# Binding a strand edge and its neighboring loops on KdgR

This site on KdgR, the bacterial repressor of pectin degradation, poses a mixed chemical problem. A binder must supply hydrogen-bond partners for an exposed strand while fitting loops that place nonpolar, aromatic and charged side chains close together. All structures and binding effects described here are inferred by computation, not observed.

Target sequence: MEQKNHRLLQCALEIMKYISKQPKGVSFKEICTITDLPKSSVHNLVQTMCNMNFLQKKENYNEYRIGLQCFEVGNAYLSTNPFYSVAKDIVENVSIRCNQTTHFGILNGHDTIYLYKFDSNQPLRIVSHTGKRIPAHATAIGKALLSGLSKAELDELYRNYKLEAITEHTITSLDELEKQIEEVRKTHIAYEAEESSPYVRCIAVPICNRIGNVIAALSVSFPIYQNTLNADTFKQVLFDAKRQLEAALLTLDM

Starting minibinder: MRVIRIGKIILIEDDDDDDDDLEDLGINPNEPGSIVIRPRRGEERFSPDEIREIIADLREFKAYLEKRPGPEDRQLADEIQEEIDVLEAMLR

Here is the predicted structure of the unmutated complex.
């Protein structure tokens, strides 16, 4: 490995990450399969995490789930960042003005992570989950985030990386992705039509700090068959919100 | 409980929080990228106003599908019309 980590701590964190991805509780036997540690070492890690409420044991099912302490710790990521706290209301106002699903997210590696999601008042909901990863190449918000990388950084990020086809419309060529990213760098707006989900269209804008780095992005997602004349209105609302968010970054000297 | 799957769109009218019936039907309303239609928060049934909104939305969807070239799109457009007819009957 290129970096050296504390082995037991790394295993404990990997166990928590694994459990967090499962739709149901996870048995001790299954936990043992995801590390190469002896059973007694795994038992000690799991017991400690339960004692500290990072895991919880469901005695009736002999299973482990994520504990309440993880929620408290994870919630601090948003609540202690003054920009994300200010951004919440601005992002929610976009969903109200557009009456469409709105996302606010950041880039990590090849993925977008949604920090905020606000649904429209329509009976129709586009399903997405905050805290989950979505491939950046397949989403308007991801393309907006990627526009903050130089061409060299983008080439390095995607070197030996396969652009997974999520739908028949997903961009799977790095050359085509870079072409779209270059357009986003010029226009400050990204588009996606059915590239991550059939019948869903997205429009997104990057949010830049005072030195010009893209630190977040904001999107509106809507069914592709709904009146497309609203797309120009959505773009204006997004640019207004971009200006507000970037002004907040300046005020906060971030 | 009323649950209809129209391609990637899942329409759910549910009078409680029991998701076991959805699992028995093989429907996952939490799958990322799905489009789910449910009563507004705090309601168990669609109101007449919601039904009118859904009908208008489904009419737009049908019109969109009719412009697409595939036989799957035409079949889906027919299924949407059947659902529109059911929803219109509910308003009487």
């Amino acid at each position: 490995m290129e970096q050296k980590n504390h082995r037991l701590l790394q295993c404990a964190l990997e166990i928590m990450k694994y459990i967090s991805k499962q739709p149901k509780g996870v048995s001790f036997k299954e936990i043992c399969t995801i590390t190469d540690l002896p059973k007694s070492s795994v038992h000690n890690l799991v017991q400690t995490m339960c004692n500290m409420n990072f895991l919880q044991k469901k005695e009736n099912y002999n299973e482990y789930r994520i504990g309440l302490q993880c929620f408290e710790v994870g919630n601090a990521y948003l609540s202690t960042n003054p920009f994300y706290s200010v951004a919440k209301d601005i992002v929610e106002n976009v969903s109200i003005r557009c009456n469409q699903t709105t996302h606010f997210g950041i880039l990590n590696g090849h993925d977008t992570i949604y920090l905020y999601k606000f649904d429209s008042n329509q009976p129709l909901r586009i399903v997405s989950h905050t805290g989950k990863r979505i491939p950046a190449h397949a989403t308007a918000i991801g393309k907006a985030l990627l526009s903050g990388l130089s061409k060299a950084e983008l080439d390095e990020l995607y070197r030996n990386y396969k652009l997974e086809a999520i739908t028949e419309h997903t961009i799977t060529s790095l050359d085509e992705l870079e072409k779209q990213i270059e357009e986003v760098r010029k226009t400050h707006i990204a588009y996606e039509a059915e590239e991550s989900s059939p019948y869903v269209r997205c429009i997104a804008v990057p949010i830049c700090n005072r030195i010009g780095n893209v630190i977040a992005a904001l999107s509106v997602s809507f069914p592709i068959y709904q009146n497309t004349l609203n797309a120009d209105t959505f773009k204006q609302v997004l640019f207004d919100a971009k200006r507000q968010l970037e002004a907040a970054l300046l005020t906060l000297d971030m | 409980m009323r649950v209809i799957r129209i391609g990637k769109i899942i329409l759910i009218e549910d009078d409680d929080d029991d998701d076991d019936d959805l699992e028995d039907l093989g429907i996952n309303p939490n799958e990322p990228g799905s489009i789910v239609i449910r009563p507004r928060r705090g309601e168990e049934r669609f109101s007449p106003d919601e039904i009118r909104e859904i009908i208008a939305d489904l009419r737009e969807f049908k019109a969109y599908l009719e412009k697409r070239p595939g036989p799957e799109d035409r079949q889906l457009a027919d299924e949407i019309q059947e659902e529109i007819d059911v929803l219109e009957a509910m308003l009487r």

The binder has 92 residues, so every residue numbered above 100 belongs to the target, and all others named here belong to the binder. Initially, binder strand 3 and its adjoining loop pair backbone to backbone with target P123, R125 and V127. Helix 2 lies against target Y199, I224 and Y225, and binder R68 forms a salt bridge with E194. Each round modifies the incumbent, the best design so far, and is judged against it.

## The binder's loops and the aromatic patch

Round 1 makes the swaps K8->G, P29->L and R40->T, and predicted affinity falls. Glycine gives up the packing of K8 on target P198, and the shorter threonine loses R40's hydrogen bond to the N121 backbone. L29 only grazes the target, while P32 comes off H129. Any of these losses could contribute.

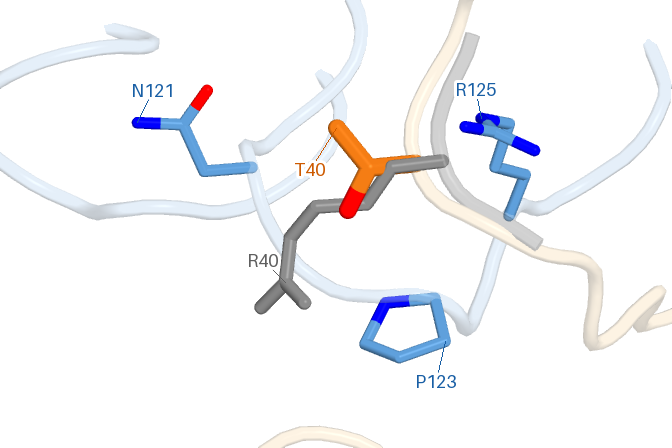
R40->T near target N121, P123 and R125, with the old side chain gray, the new one orange and target residues blue. Dashes in these pictures mark polar contacts in a single prediction; the discussion ignores those that don't recur across predictions.

With E60->Q and F61->E in round 2, the modelled interaction gets much weaker. No reliable binding geometry emerges, so the new contacts are unknown. In the incumbent, E60 hydrogen-bonds to the target's N227 backbone and F61 rests on Y199 and Y225. Putting a carboxylate between tyrosines is the likelier problem, though neither swap is tested alone.

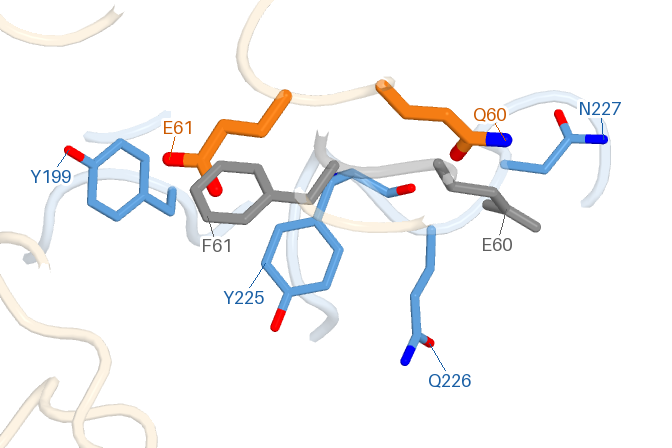
F61->E and E60->Q with target Y199, Y225, Q226 and N227.

Round 3 pairs S34->T with Y64->F and comes out far ahead in the prediction. T34 keeps serine's backbone pairing and packing with target V127. F64 stays on I224 and Y225 but leaves Y199. Nearby, P32 gains S128, R40 gains P123 and R41 hydrogen-bonds to N121, while the K8, N30 and I35 contacts with P198, H129 and V200, respectively, lapse.

Threonine favors strands, and dropping a hydroxyl may suit a nonpolar patch, but the credit cannot be divided. Both swaps enter the incumbent.

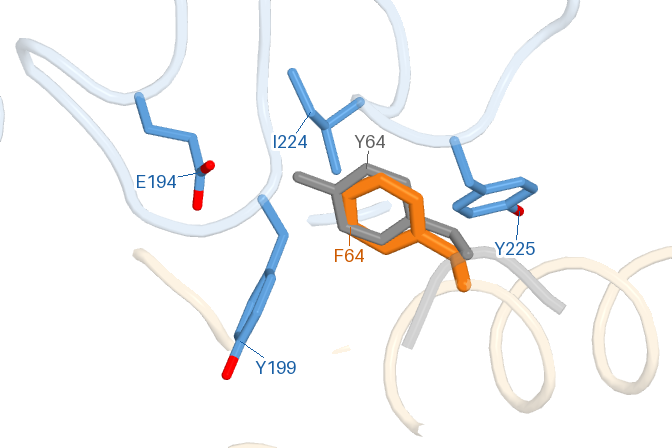
Y64->F among target E194, Y199, I224 and Y225.

## Strand 1 and the surroundings of target Y199 and Y225

Round 4 tries I4->V and R5->K, and the modelled interaction gets weaker. Neither strand 1 position touches the target consistently, before or after. Elsewhere, the contacts that lapsed in round 3 return, while P32 leaves S128, R41 loses its bond to N121 and L58 leaves L124. An indirect effect through the binder's fold is possible, but the contacts give no direct explanation.

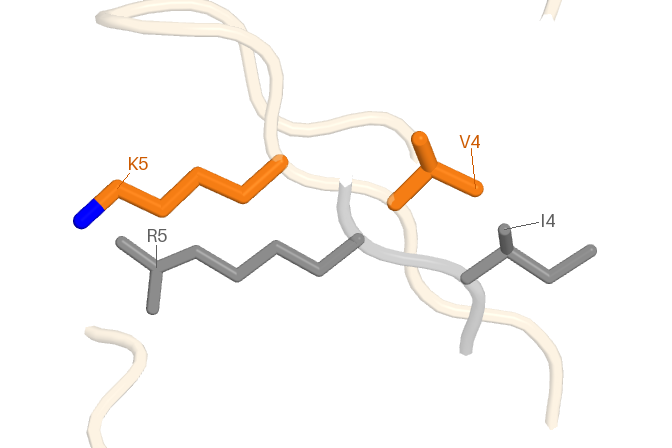
I4->V and R5->K, with the old binder laid onto the new pose and no target residue close enough to draw.

Predicted affinity falls in round 5, with E31->Q, R68->Y and L76->F. Position 31 still just brushes target V127, and F76 packs on Y199 as leucine does. The clearest difference is at 68, where neutral tyrosine forfeits the salt bridge to E194 and finds no lasting replacement. That charge pair therefore seems worth keeping.

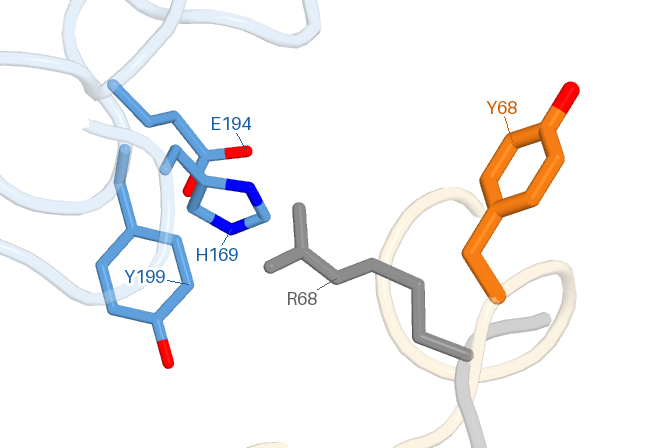
R68->Y near target H169, E194 and Y199.

Round 6 combines P29->K, N30->Q and D57->L and lands far behind in the prediction. K29 stays peripheral, and Q30 gains packing and a backbone hydrogen bond with target H129. Leucine, however, cannot reproduce D57's hydrogen bond to Y225 and makes only glancing contact. The loop contacts gained in round 3 also disappear. Losing a polar partner for Y225 may matter, as may the altered seating.

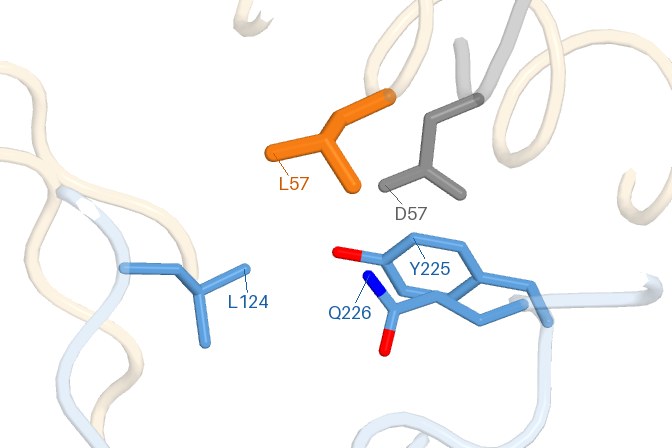
D57->L beside target L124, Y225 and Q226.

After F64->L and L65->Y in round 7, predicted affinity falls steeply. L64 holds target I224 but no longer packs on Y225. Y65 keeps the packing on Y199 and adds a hydrogen bond to it, yet round 3's loop contacts are again lost. The larger ring may reseat the helix at a cost the new bond cannot repay.

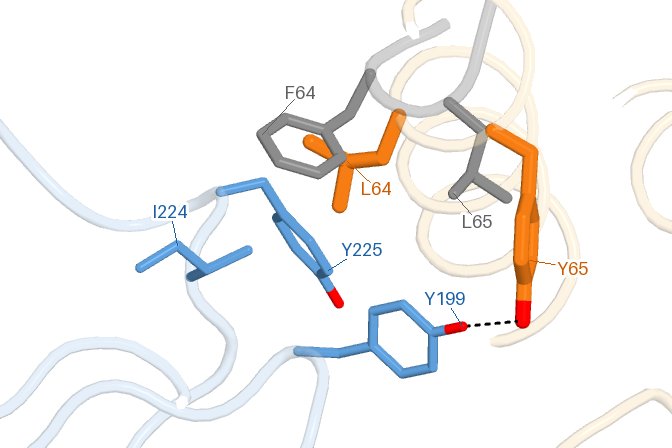
F64->L and L65->Y against target Y199, I224 and Y225, with the old binder laid onto the new pose.

Round 8 introduces E31->F, L65->F and L76->A, and the modelled interaction gets much weaker. F31 reaches target I166, T167 and P198, and F65 stays on Y199, but alanine loses L76's contact with that tyrosine. The binder shifts: P32 now pairs with the H129 backbone, while G33's pairing and T34's packing with V127 break. The new hydrophobic contacts apparently do not compensate for the disturbed strand and the loss at 76.

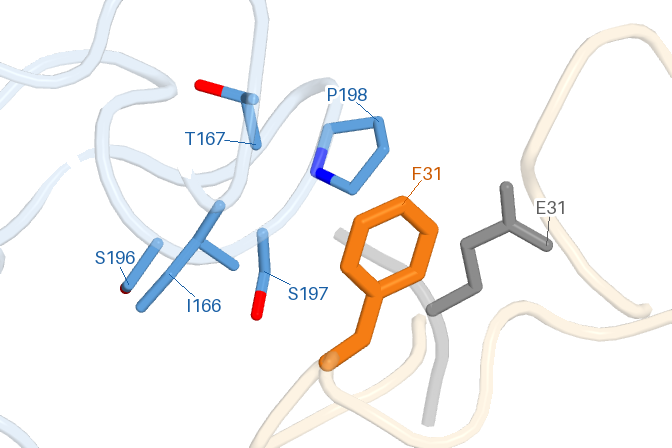
E31->F near target I166, T167 and P198, with the old binder laid onto the new pose.

## Strand 3 and the target's N121 loop

Round 9 brings I35->V, I37->L and E83->M, and predicted affinity rises. Positions 35 and 37 pack on target L124 both before and after, and position 83 in helix 3 has no persistent target contact either way. A subtly better fit around L124 or a steadier binder is conceivable, but the contacts do not show why. All three swaps are carried forward.

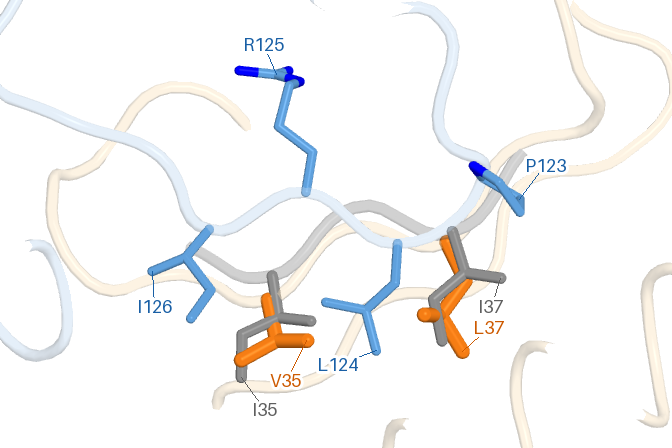
I35->V and I37->L along target P123, L124, R125 and I126.

In round 10, P29->A and E50->R come out behind in the prediction. A29 remains marginal. Where E50 has no regular contact, arginine packs on target P123 and hydrogen-bonds to the N121 and Q122 backbone. R41 also gains bonds to D119 and S120. But R38 loses its backbone pairing with P123, and R40 comes off N121 and P123, suggesting that the new bonds displace more useful contacts.

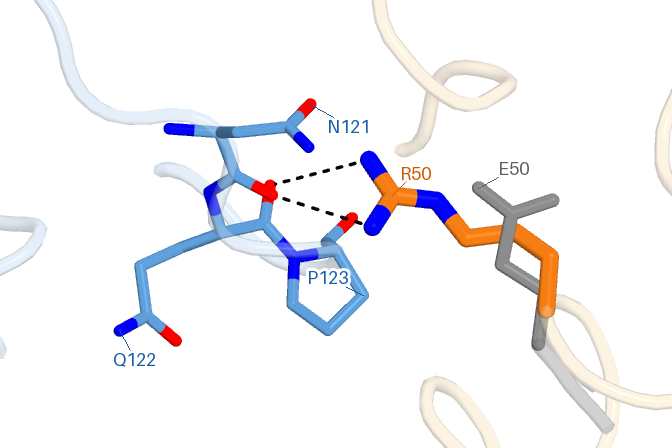
E50->R beside target N121, Q122 and P123.

T34->L and R41->S leave predicted affinity about level in round 11, so the incumbent stays. L34 preserves both pairing and packing with target V127. S41 loses arginine's packing on N121 but retains the backbone hydrogen bond. Main-chain bonds need no particular side chain, which may explain the tolerance.

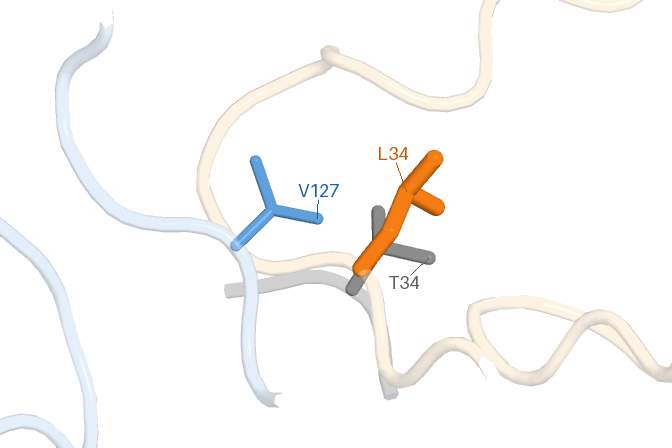
T34->L against target V127.

## Helix 2 and the loop leading into strand 3

Round 12 tests P29->I and D57->E, and the modelled interaction is essentially unchanged. I29, like proline, skims target V127. In this incumbent D57 hardly reaches the target, whereas the longer glutamate packs on L124 and Y225 and hydrogen-bonds to Y225. R38 also ends its close approach to the like-charged R125. These attractive changes bring no net predicted gain, so that hydrogen bond alone seems unlikely to explain round 6. Neither swap is kept.

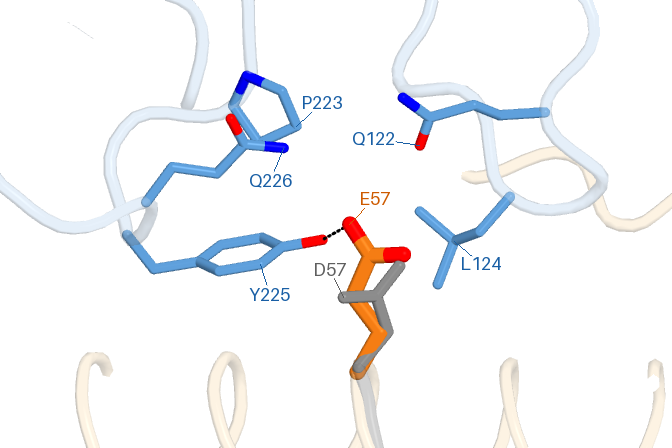
D57->E among target Q122, L124, Y225 and Q226.

With N30->D and F64->L, round 13 draws level in the prediction and is set aside. Position 30 stays at the fringe of target V127 and T130. This time L64 covers both I224 and Y225, and F61 gains I224. Leucine can evidently serve here, which points toward L65->Y in round 7, although the backgrounds differ.

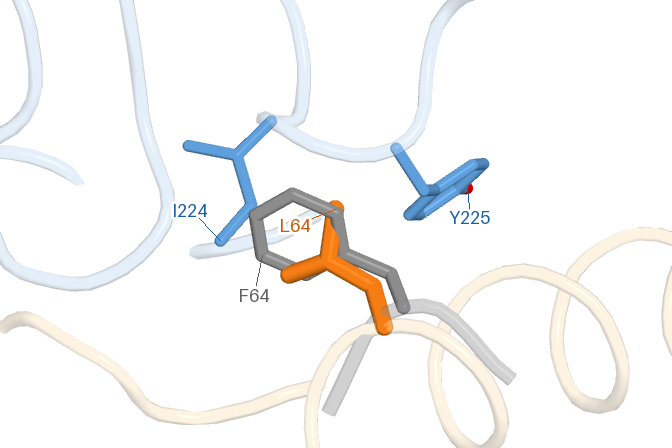
F64->L against target I224 and Y225.

Round 14 applies E31->I, P32->T and F64->M, and predicted affinity holds about steady. I31 scarcely meets target V127, and T32 keeps proline's contact with S128 but not H129. M64 packs on I224 and Y225, again suggesting that this position needs nonpolar bulk more than a ring. The incumbent remains.

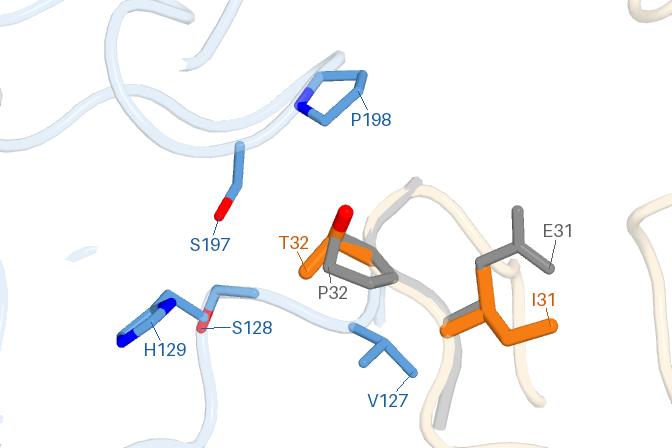
P32->T and E31->I near target V127, S128 and H129.

Round 15 joins P32->G, V35->F and E53->F, and the modelled interaction gets far weaker. Glycine abandons target S128 and H129. F35 extends beyond L124 to I126, Y199 and P223, and F53 turns a faint contact with P123 into packing. Despite this and a new salt bridge from D17 to R125, G33 loses its pairing with V127, R40 leaves N121 and P123, and D19 approaches the like-charged D119. Added bulk, a looser loop or both may pry the strand out of place.

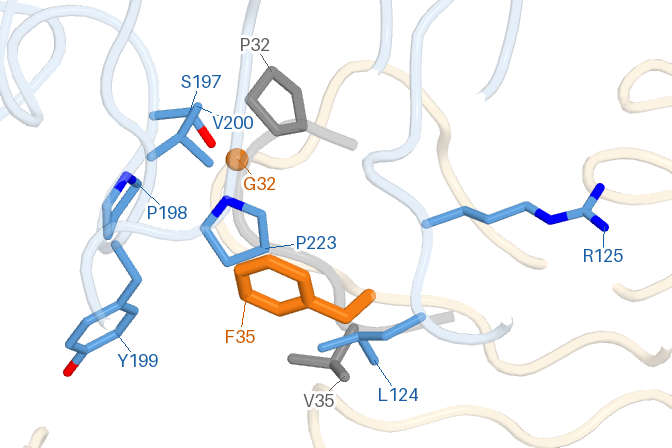
V35->F and P32->G near target L124, P198, Y199 and P223, with the old binder laid onto the new pose.

## What the target wants

The best design is the round 9 incumbent, carrying S34->T, I35->V, I37->L, Y64->F and E83->M. It comes out far ahead of the start in the prediction, with a confidently modelled interface.

Final sequence: MRVIRIGKIILIEDDDDDDDDLEDLGINPNEPGTVVLRPRRGEERFSPDEIREIIADLREFKAFLEKRPGPEDRQLADEIQEMIDVLEAMLR

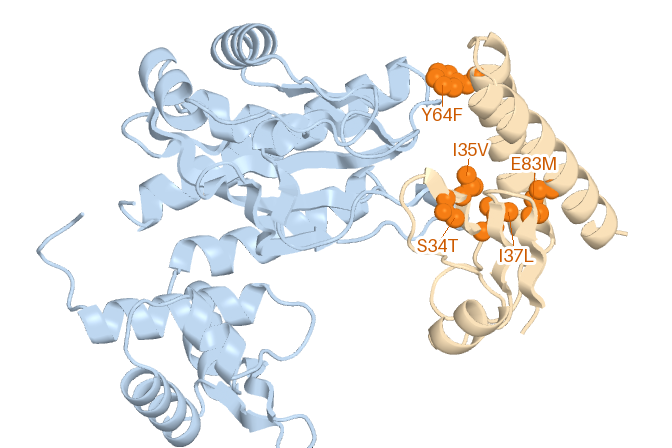
The final complex, with the target pale blue, the binder pale orange and side chains that differ from the start as orange spheres.

The predictions favor intact backbone pairing from binder G33, T34, V36 and R38 to target V127, R125 and P123, with R40 and R41 lying against the N121 loop. Around target L124, they favor aliphatic side chains at 35, 37 and 58.

On the aromatic patch, they favor phenylalanine at 61, a hydrophobe at 64 (phenylalanine, leucine or methionine), and leucines at 65 and 76 against Y199. D73 hydrogen-bonds to that tyrosine, and R68 supplies the positive charge opposite E194.

Designs with a charge at 61, rings at 35 or 65, or no salt bridge at 68 all fare worse in the predictions, though each carries other swaps too. Above all, the predictions favor preserving the strand pairing over adding contacts that disturb it.